An exposed β-strand edge poses a double problem for a binder: its backbone needs hydrogen-bond partners in the proper register, and the nonpolar side chains around it need a complementary surface. The target here, a GAF domain-containing protein from Silicimonas sp., offered such an edge beside a helix.

Target sequence: MQSNVDRRTGWISRGNSTSLCSVVRDHVGPVSINDLSSREDLTGAIERRRYGAVSYLGAPVFGPHGEVAGVLAAMTSVVHCWSRRERELVSDHAFLLSEQIMLGAALQTLKLLSRERTAFSTIN

Starting minibinder, 83 residues: MARFTAELILRMLEAAAEAAEEAEEEEDDDDEEDNRIVVRFPTDDDDDDDGPEYVVVLEFPPGMKEPLRNYLRYLTEIGEEER

Modelled complex:
């Protein structure tokens, strides 16, 4: 039983932490906000202070095991109405990054095994 | 084709390479380097800092910077070939 009550809509506000990227992780899905300055529950969001964000669109980046390993977020310093195309593009890029991260990790692992194999082959 | 996407990826690749190199050498106190790549895109407004600004943040777990940097370089090469 996971916190699937959070999927009902709007009920995620209790998870308003100091980071909007954490909201994306907990939601496990895209998050779009057109105007952070009108959201009183998000006045403490670190992205407002650190990046000057007024609008926010984030999507989860998945790791090799299907877990949320990161977040791809786009922000602007003005109110911005995120269109369907923009939301799809960010989600699509987050998905592509997820696949490429998995590929890069696999290639790196193969490189490490190749080098250690040379060292290991002297040991039975 | 959305200009936002192409310019975003190109700027991410440049910022990722610079951030990864600086993070390895500086190794400061580091909360800003919590495995984030931050890219700032000013709008076509060369006037001042007052213009709208796009910021892209990619947050990822520790130890993924080198693979991600290599992958981002690879995307740049593929993107040029497809034009």
């Amino acid at each position: 039983m996971q916190s699937n009550v959070d999927r009902r809509t709007g009920w995620i506000s209790r998870g308003n932490s100091t980071s909007l990227c954490s909201v994306v992780r907990d939601h496990v899905g895209p998050v779009s906000i057109n105007d952070l300055s009108s959201r009183e529950d998000l006045t403490g969001a670190i992205e407002r202070r650190r990046y000057g964000a007024v609008s926010y669109l984030g999507a989860p980046v998945f790791g090799p095991h299907g877990e949320v390993a990161g977040v791809l977020a786009a922000m602007t310093s003005v109110v911005h109405c995120w269109s369907r195309r923009e939301r799809e593009l960010v989600s699509d890029h987050a998905f592509l990054l997820s696949e490429q991260i998995m590929l890069g990790a696999a290639l790196q692992t193969l490189k490490l095994l190749s080098r250690e194999r040379t060292a290991f082959s002297t040991i039975n | 084709m959305a200009r936002f996407t192409a310019e975003l990826i190109l700027r991410m690749l440049e910022a990722a390479a610079e951030a990864a190199e600086e993070a390895e050498e500086e190794e400061d106190d580091d909360d800003e380097e919590d495995n984030r790549i931050v890219v700032r895109f000013p709008t076509d407004d060369d006037d001042d800092d007052d213009g709208p600004e796009y910021v892209v943040v990619l947050e990822f777990p520790p130890g993924m910077k080198e693979p991600l940097r290599n992958y981002l370089r690879y995307l740049t090469e593929i993107g040029e070939e497809e034009r």

All structures and outcomes described here were computed, and none came from a binding experiment.

In the starting model, the binder's second strand paired with the target backbone at V71, A73, M75 and S77. Binder V55 and V57 faced target Y51 and M75, while binder V56 and L58, on the other side of the strand, faced target A74, L72 and L97. Each trial was made from, and compared with, the best design so far, called the parent.

## Trial 1: V55D and P61E

The substitutions V55D and P61E were predicted to leave binding about the same. Both put carboxylates at nonpolar contacts: strand residue V55 had lain against target Y51 and M75, and loop residue P61 against target A69. The variant could not be placed reliably, so this was weak evidence that charge was tolerated. The parent was kept.

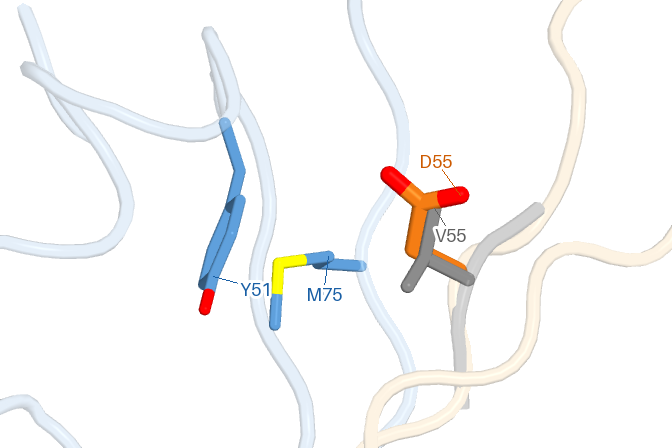
V55D beside target Y51 and M75, with the old side chain in gray, the new one in orange and target residues in blue. Here and below, any dashes link polar atoms that lie close in one sampled model; a bond that most other predictions lack is treated as absent in the text.

## Trial 2: V57P and P61K

Together, V57P and P61K were predicted to impair binding. Binder V57 had formed a backbone hydrogen bond with target A73. Proline lacks an amide hydrogen and probably disturbed the strand pairing, although no dependable pose emerged and the lysine may have contributed.

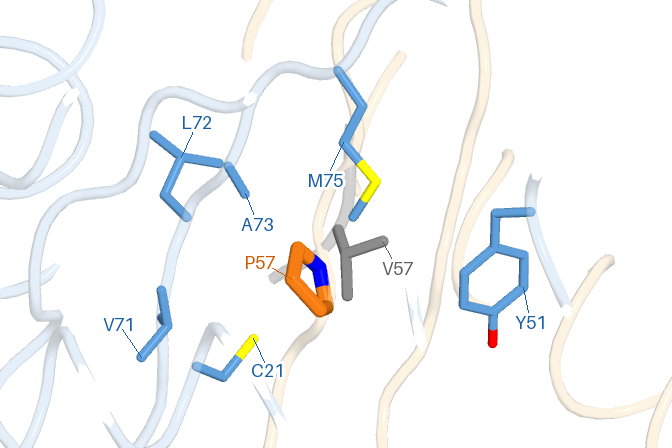
V57P among target C21, Y51, V71, L72, A73 and M75.

## Trial 3: V38M and G51H

V38M with G51H was predicted to be harmful. V38, in the binder's first strand, had rested on target Y51, and loop residue G51 had grazed target S77. Either larger side chain could have caused crowding, but the variant's placement was too uncertain to tell.

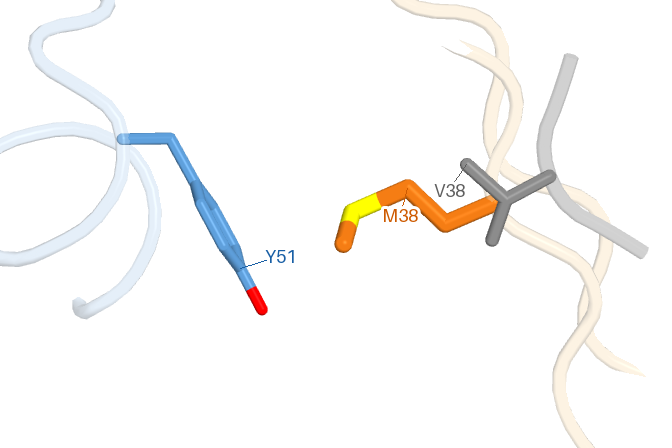
V38M next to target Y51.

## Trial 4: L58F and M64K

The pair L58F and M64K was predicted to impair binding. Binder L58 had fitted against target L72 and L97, and M64, in the third helix, against target I101. A rigid ring and a charge may each have suited this aliphatic surface poorly, though no reliable pose confirmed it.

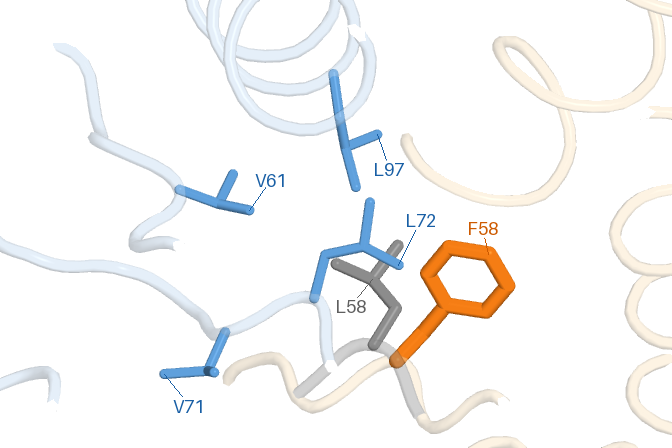
L58F with target V61, V71, L72 and L97.

## Trial 5: T5N and E32D

T5N and E32D were predicted to be harmless but brought no advantage, and neither was kept. Binder loop residue 5 exchanged a glancing contact with target L89 for one with E86, while residue 32, in the second helix, had no lasting partner in either form. Elsewhere, binder E59 reached target W11.

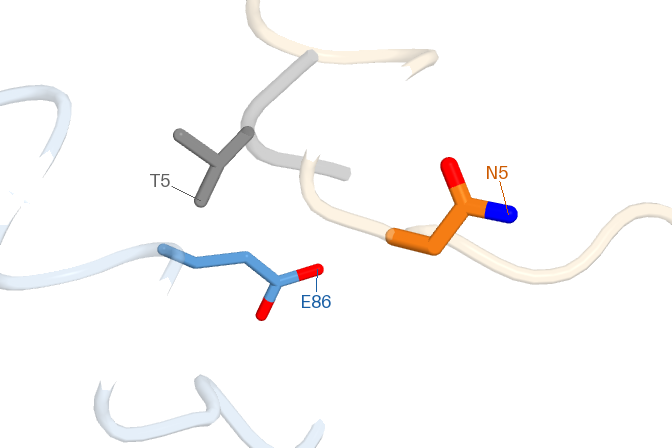
T5N near target E86, with the old binder laid onto the new pose.

## Trial 6: P67Q and Y71D

For P67Q and Y71D, both in the third helix, the prediction was little change in binding. Binder Y71 had covered target L97 and Q100, whereas the aspartate only brushed I101 and G104. Binder residue 67 lost its slight contact with target G104, and the pose shifted. The ring thus seemed dispensable, but the parent stayed.

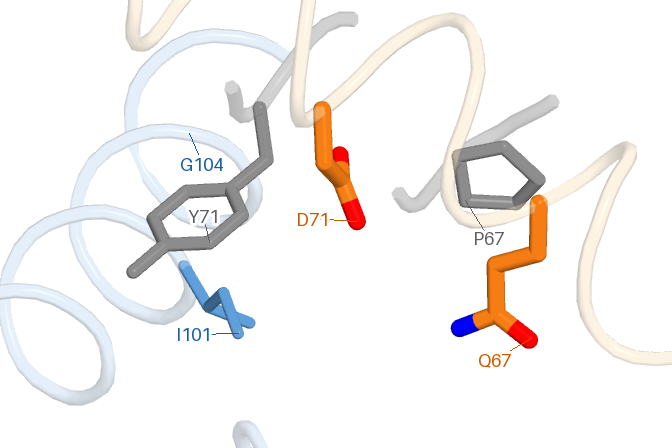
Y71D and P67Q near target I101 and G104, with the old binder laid onto the new pose.

## Trial 7: V56A and L58M

Combining V56A with L58M was predicted to be harmful. The original strand residues had met target A74, L72 and L97. Alanine removed nonpolar bulk and methionine added flexibility, so this face may have fitted more loosely, but the variant had no well-defined pose.

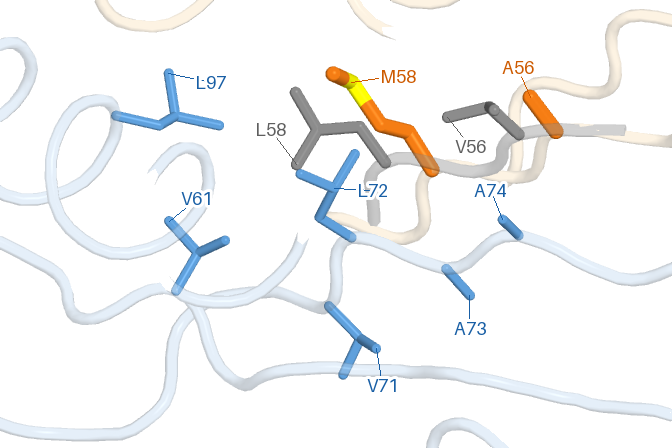
L58M and V56A with target V61, V71, L72, A73, A74 and L97.

## Trial 8: P52Q and P67Q

P52Q and P67Q were predicted to make no appreciable difference and were not carried forward. Binder P52 had touched target V78 from a loop, and P67 had only skimmed target G104. Where the glutamines lay remained uncertain, as did the whole pose.

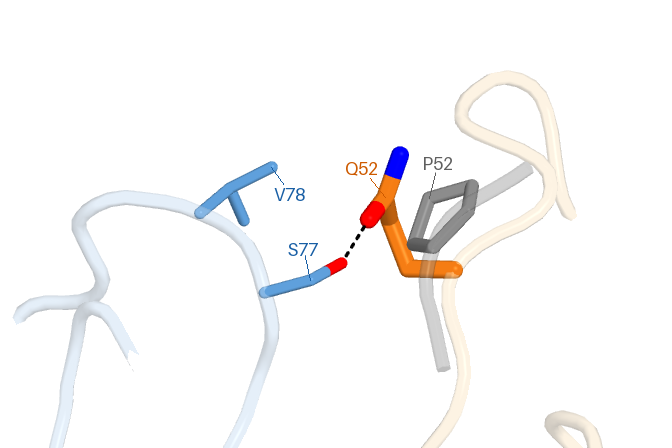
P52Q beside target S77 and V78.

## Trial 9: V56L and L68M

V56L and L68M were predicted to improve binding greatly, and the variant became the parent. At binder position 56, valine had reached target A74, whereas leucine spanned both A74 and L72. In the third helix, M68 met target I101, where L68 had lacked a steady partner.

The binder's first helix also gained contacts: A6 with target R85, I9 with V90, and L10 with L89. The longer side chains probably buried more nonpolar surface, though their separate contributions were unresolved.

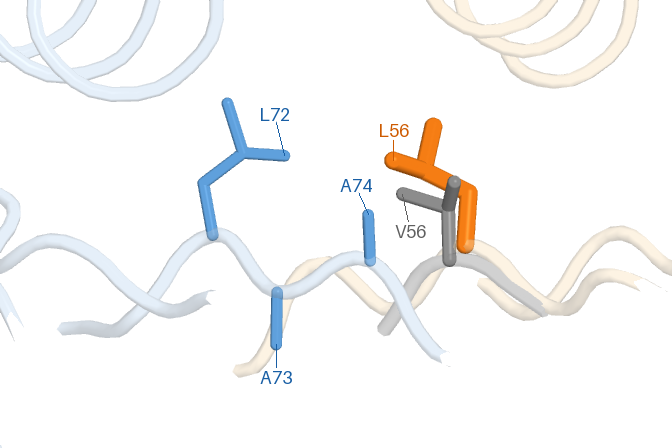
V56L against target L72, A73 and A74.

## Trial 10: L56F and F60E

L56F with F60E was predicted to impair binding severely, and no trustworthy pose remained. Phenylalanine may have been too bulky for the space that binder L56 occupied over target L72 and A74. Loop residue F60 had only grazed target A69 and G70, but replacing it with a charge could also have unsettled the binder's own fold.

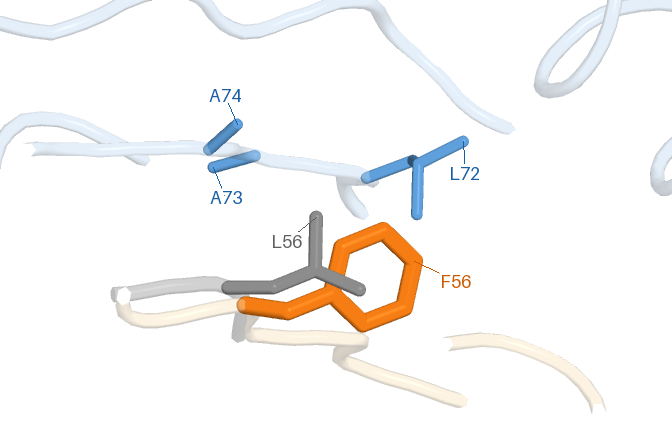
L56F against target L72, A73 and A74.

## Trial 11: E53K and E59Q

The strand substitutions E53K and E59Q were predicted to be harmless, without displacing the parent. Binder K53 kept the backbone hydrogen bonds to target S77, and Q59 kept both the backbone bond to target V71 and the contact with C21. Since these bonds used the binder's main chain, side-chain charge apparently mattered little.

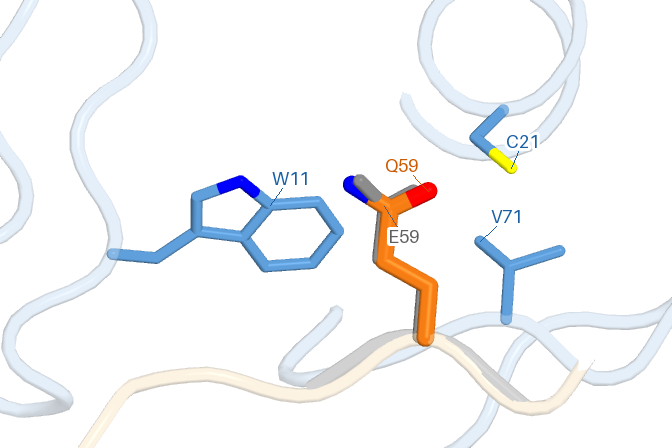
E59Q with target W11, C21 and V71.

## Trial 12: Y54F and V55T

With Y54F and V55T, predicted binding stayed about level, and the parent was retained. Binder F54 still lay on target T76, suggesting that the tyrosine hydroxyl was unnecessary. Threonine, β-branched like valine, preserved the contacts with target Y51 and M75 and the backbone bond to M75. Binder R40 gained a hydrogen bond to the backbone of target Y51.

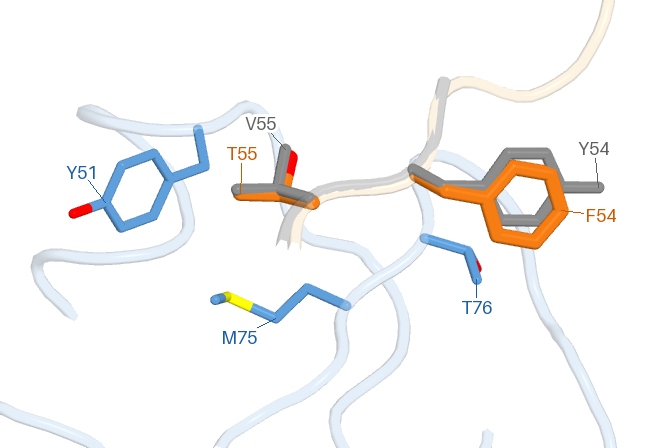
V55T and Y54F beside target Y51, M75 and T76.

## Trial 13: E53D and V55I

E53D and V55I were predicted to be neutral and were not adopted. The backbone bonds to target S77 and M75 persisted, and isoleucine met target Y51 and M75 as valine had. Its extra carbon found no new partner.

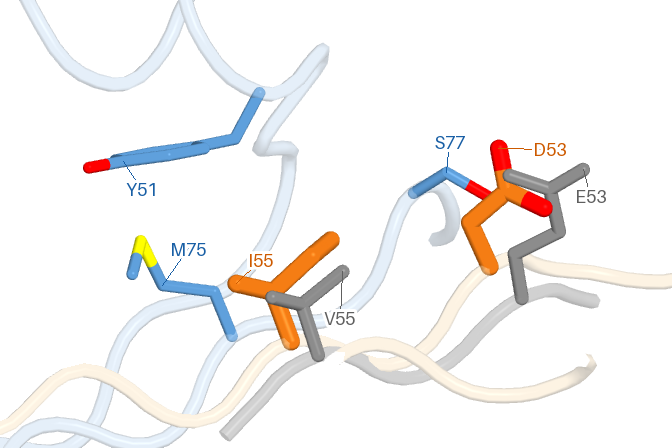
V55I and E53D beside target Y51, M75 and S77.

## Trial 14: P52A and L58V

P52A and L58V were predicted to impair binding. Binder A52 maintained the contact with target V78, but V58 scarcely reached target L72 and L97. Binder E59 also lost target C21, binder L75 lost L96, and binder Y71 traded I101 for L96. Shortening residue 58 was the likelier cause, although it was not tested alone.

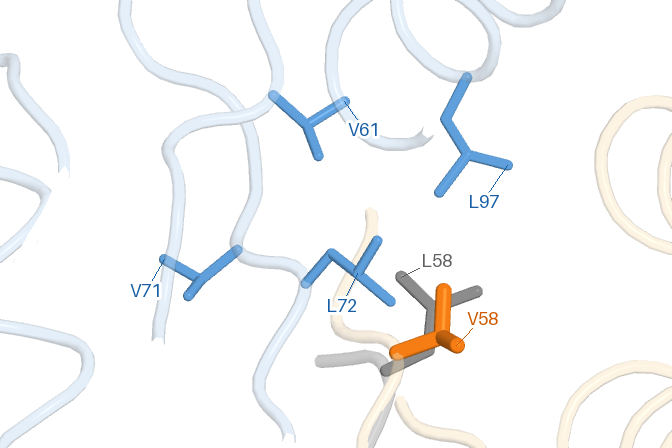
L58V with target V61, V71, L72 and L97.

## Trial 15: R40A and Y74V

R40A together with Y74V was predicted to be helpful, and both passed into a new parent. In the previous parent, first-strand residue R40 had no steady target contact, and alanine made none. In the third helix, valine only brushed target Q100, on which Y74 had rested.

These local changes did not explain the gain. Trimming the side chains may have let the binder settle differently: its F4 gained target E86 and V90, and its I9 exchanged E86 for H93, while its A6 and L10 lost R85 and L89.

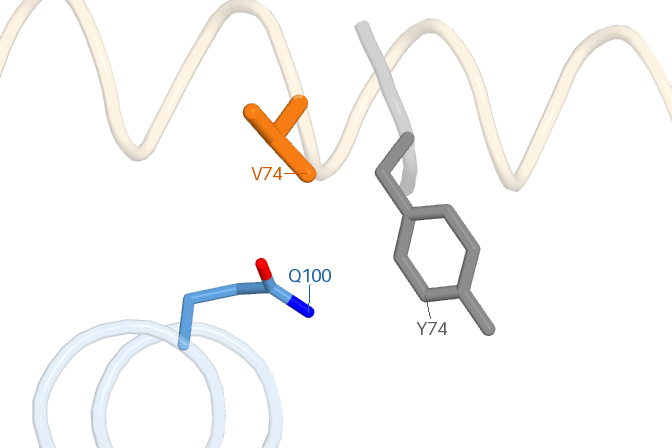
Y74V near target Q100.

## Trial 16: V57M and P61L

V57M and P61L were predicted to be very harmful. Binder M57 kept the backbone bond to target A73 and the contact with M75, but met E47 instead of Y51. Binder L61 kept target W11, lost G10 and gained A69, including a backbone bond.

Elsewhere, binder R36 lost its contact with target R50 and its hydrogen bond to Y51, and binder N35 lost target I12. Disruption around Y51 may have outweighed the new contacts, but either substitution could have been responsible.

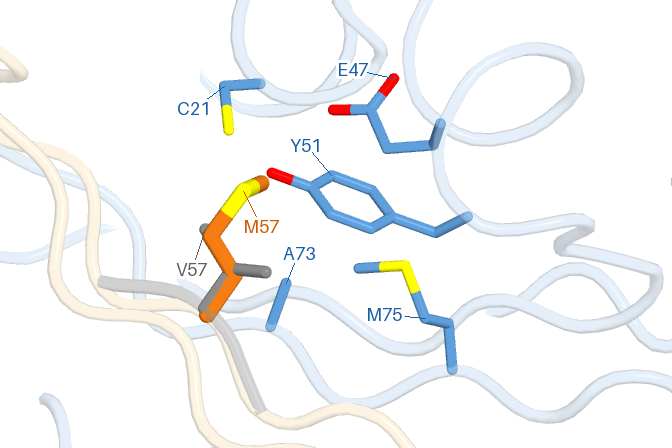
V57M among target C21, E47, Y51, A73 and M75.

## Trial 17: V55T and Y71A

V55T and Y71A were predicted to improve binding, and both were kept. Binder T55 retained the contact with target Y51 and the backbone bond to M75. Binder A71 still touched target Q100 but gave up I101. Meanwhile, binder M64 gained target I101 and A69, and binder M68 moved from A69 to V61.

Removing the ring may have made room for the methionines. The neutral result with V55T in trial 12 also pointed toward Y71A, although the parent and accompanying substitution differed.

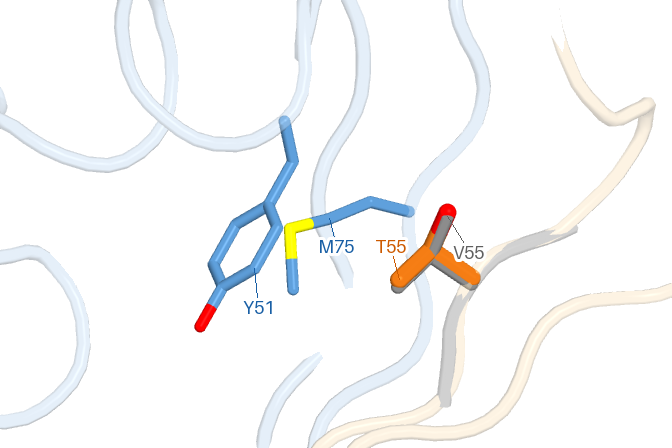
V55T beside target Y51 and M75.

## What the target wants from a binder

The best design came from trial 17 and carried R40A, V55T, V56L, L68M, Y71A and Y74V. It was predicted to bind far better than the start, with a confidently modelled interface.

Final sequence: MARFTAELILRMLEAAAEAAEEAEEEEDDDDEEDNRIVVAFPTDDDDDDDGPEYTLVLEFPPGMKEPMRNALRVLTEIGEEER

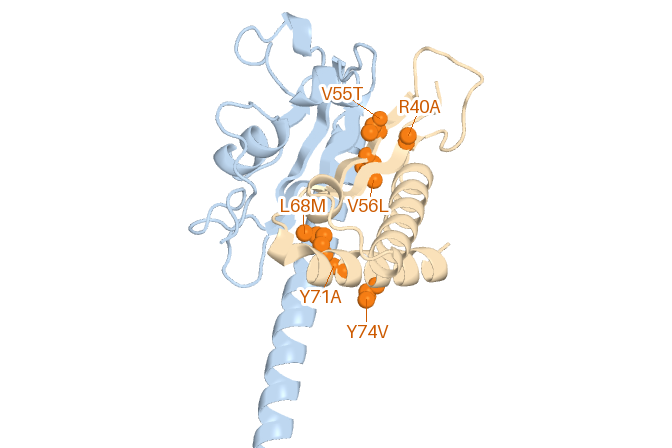
The final complex, with the target in pale blue, the binder in pale orange and side chains that differ from the start as orange spheres.

The predictions favored a binder strand whose residues 55, 57 and 59 paired with the backbone of target M75, A73 and V71. On one face, they favored leucines at 56 and 58 over target L72, A74 and L97. On the other, they favored valines at 38 and 57 against target Y51, with valine, isoleucine or threonine acceptable at 55. Binder positions 53 and 59 tolerated changes of charge.

Around the strand, the preferred design placed methionines at 64 and 68 against target I101, small side chains at 71 and 74 beside target Q100, and nonpolar F4 and I9 against target V90.

The changes to avoid, each seen only alongside a second substitution, were proline or methionine at 57, alanine or phenylalanine at 56, valine, methionine or phenylalanine at 58, methionine at 38, and charge at 60 or 64. At the center of this site, the predictions favored aliphatic side chains of closely matched size over greater bulk.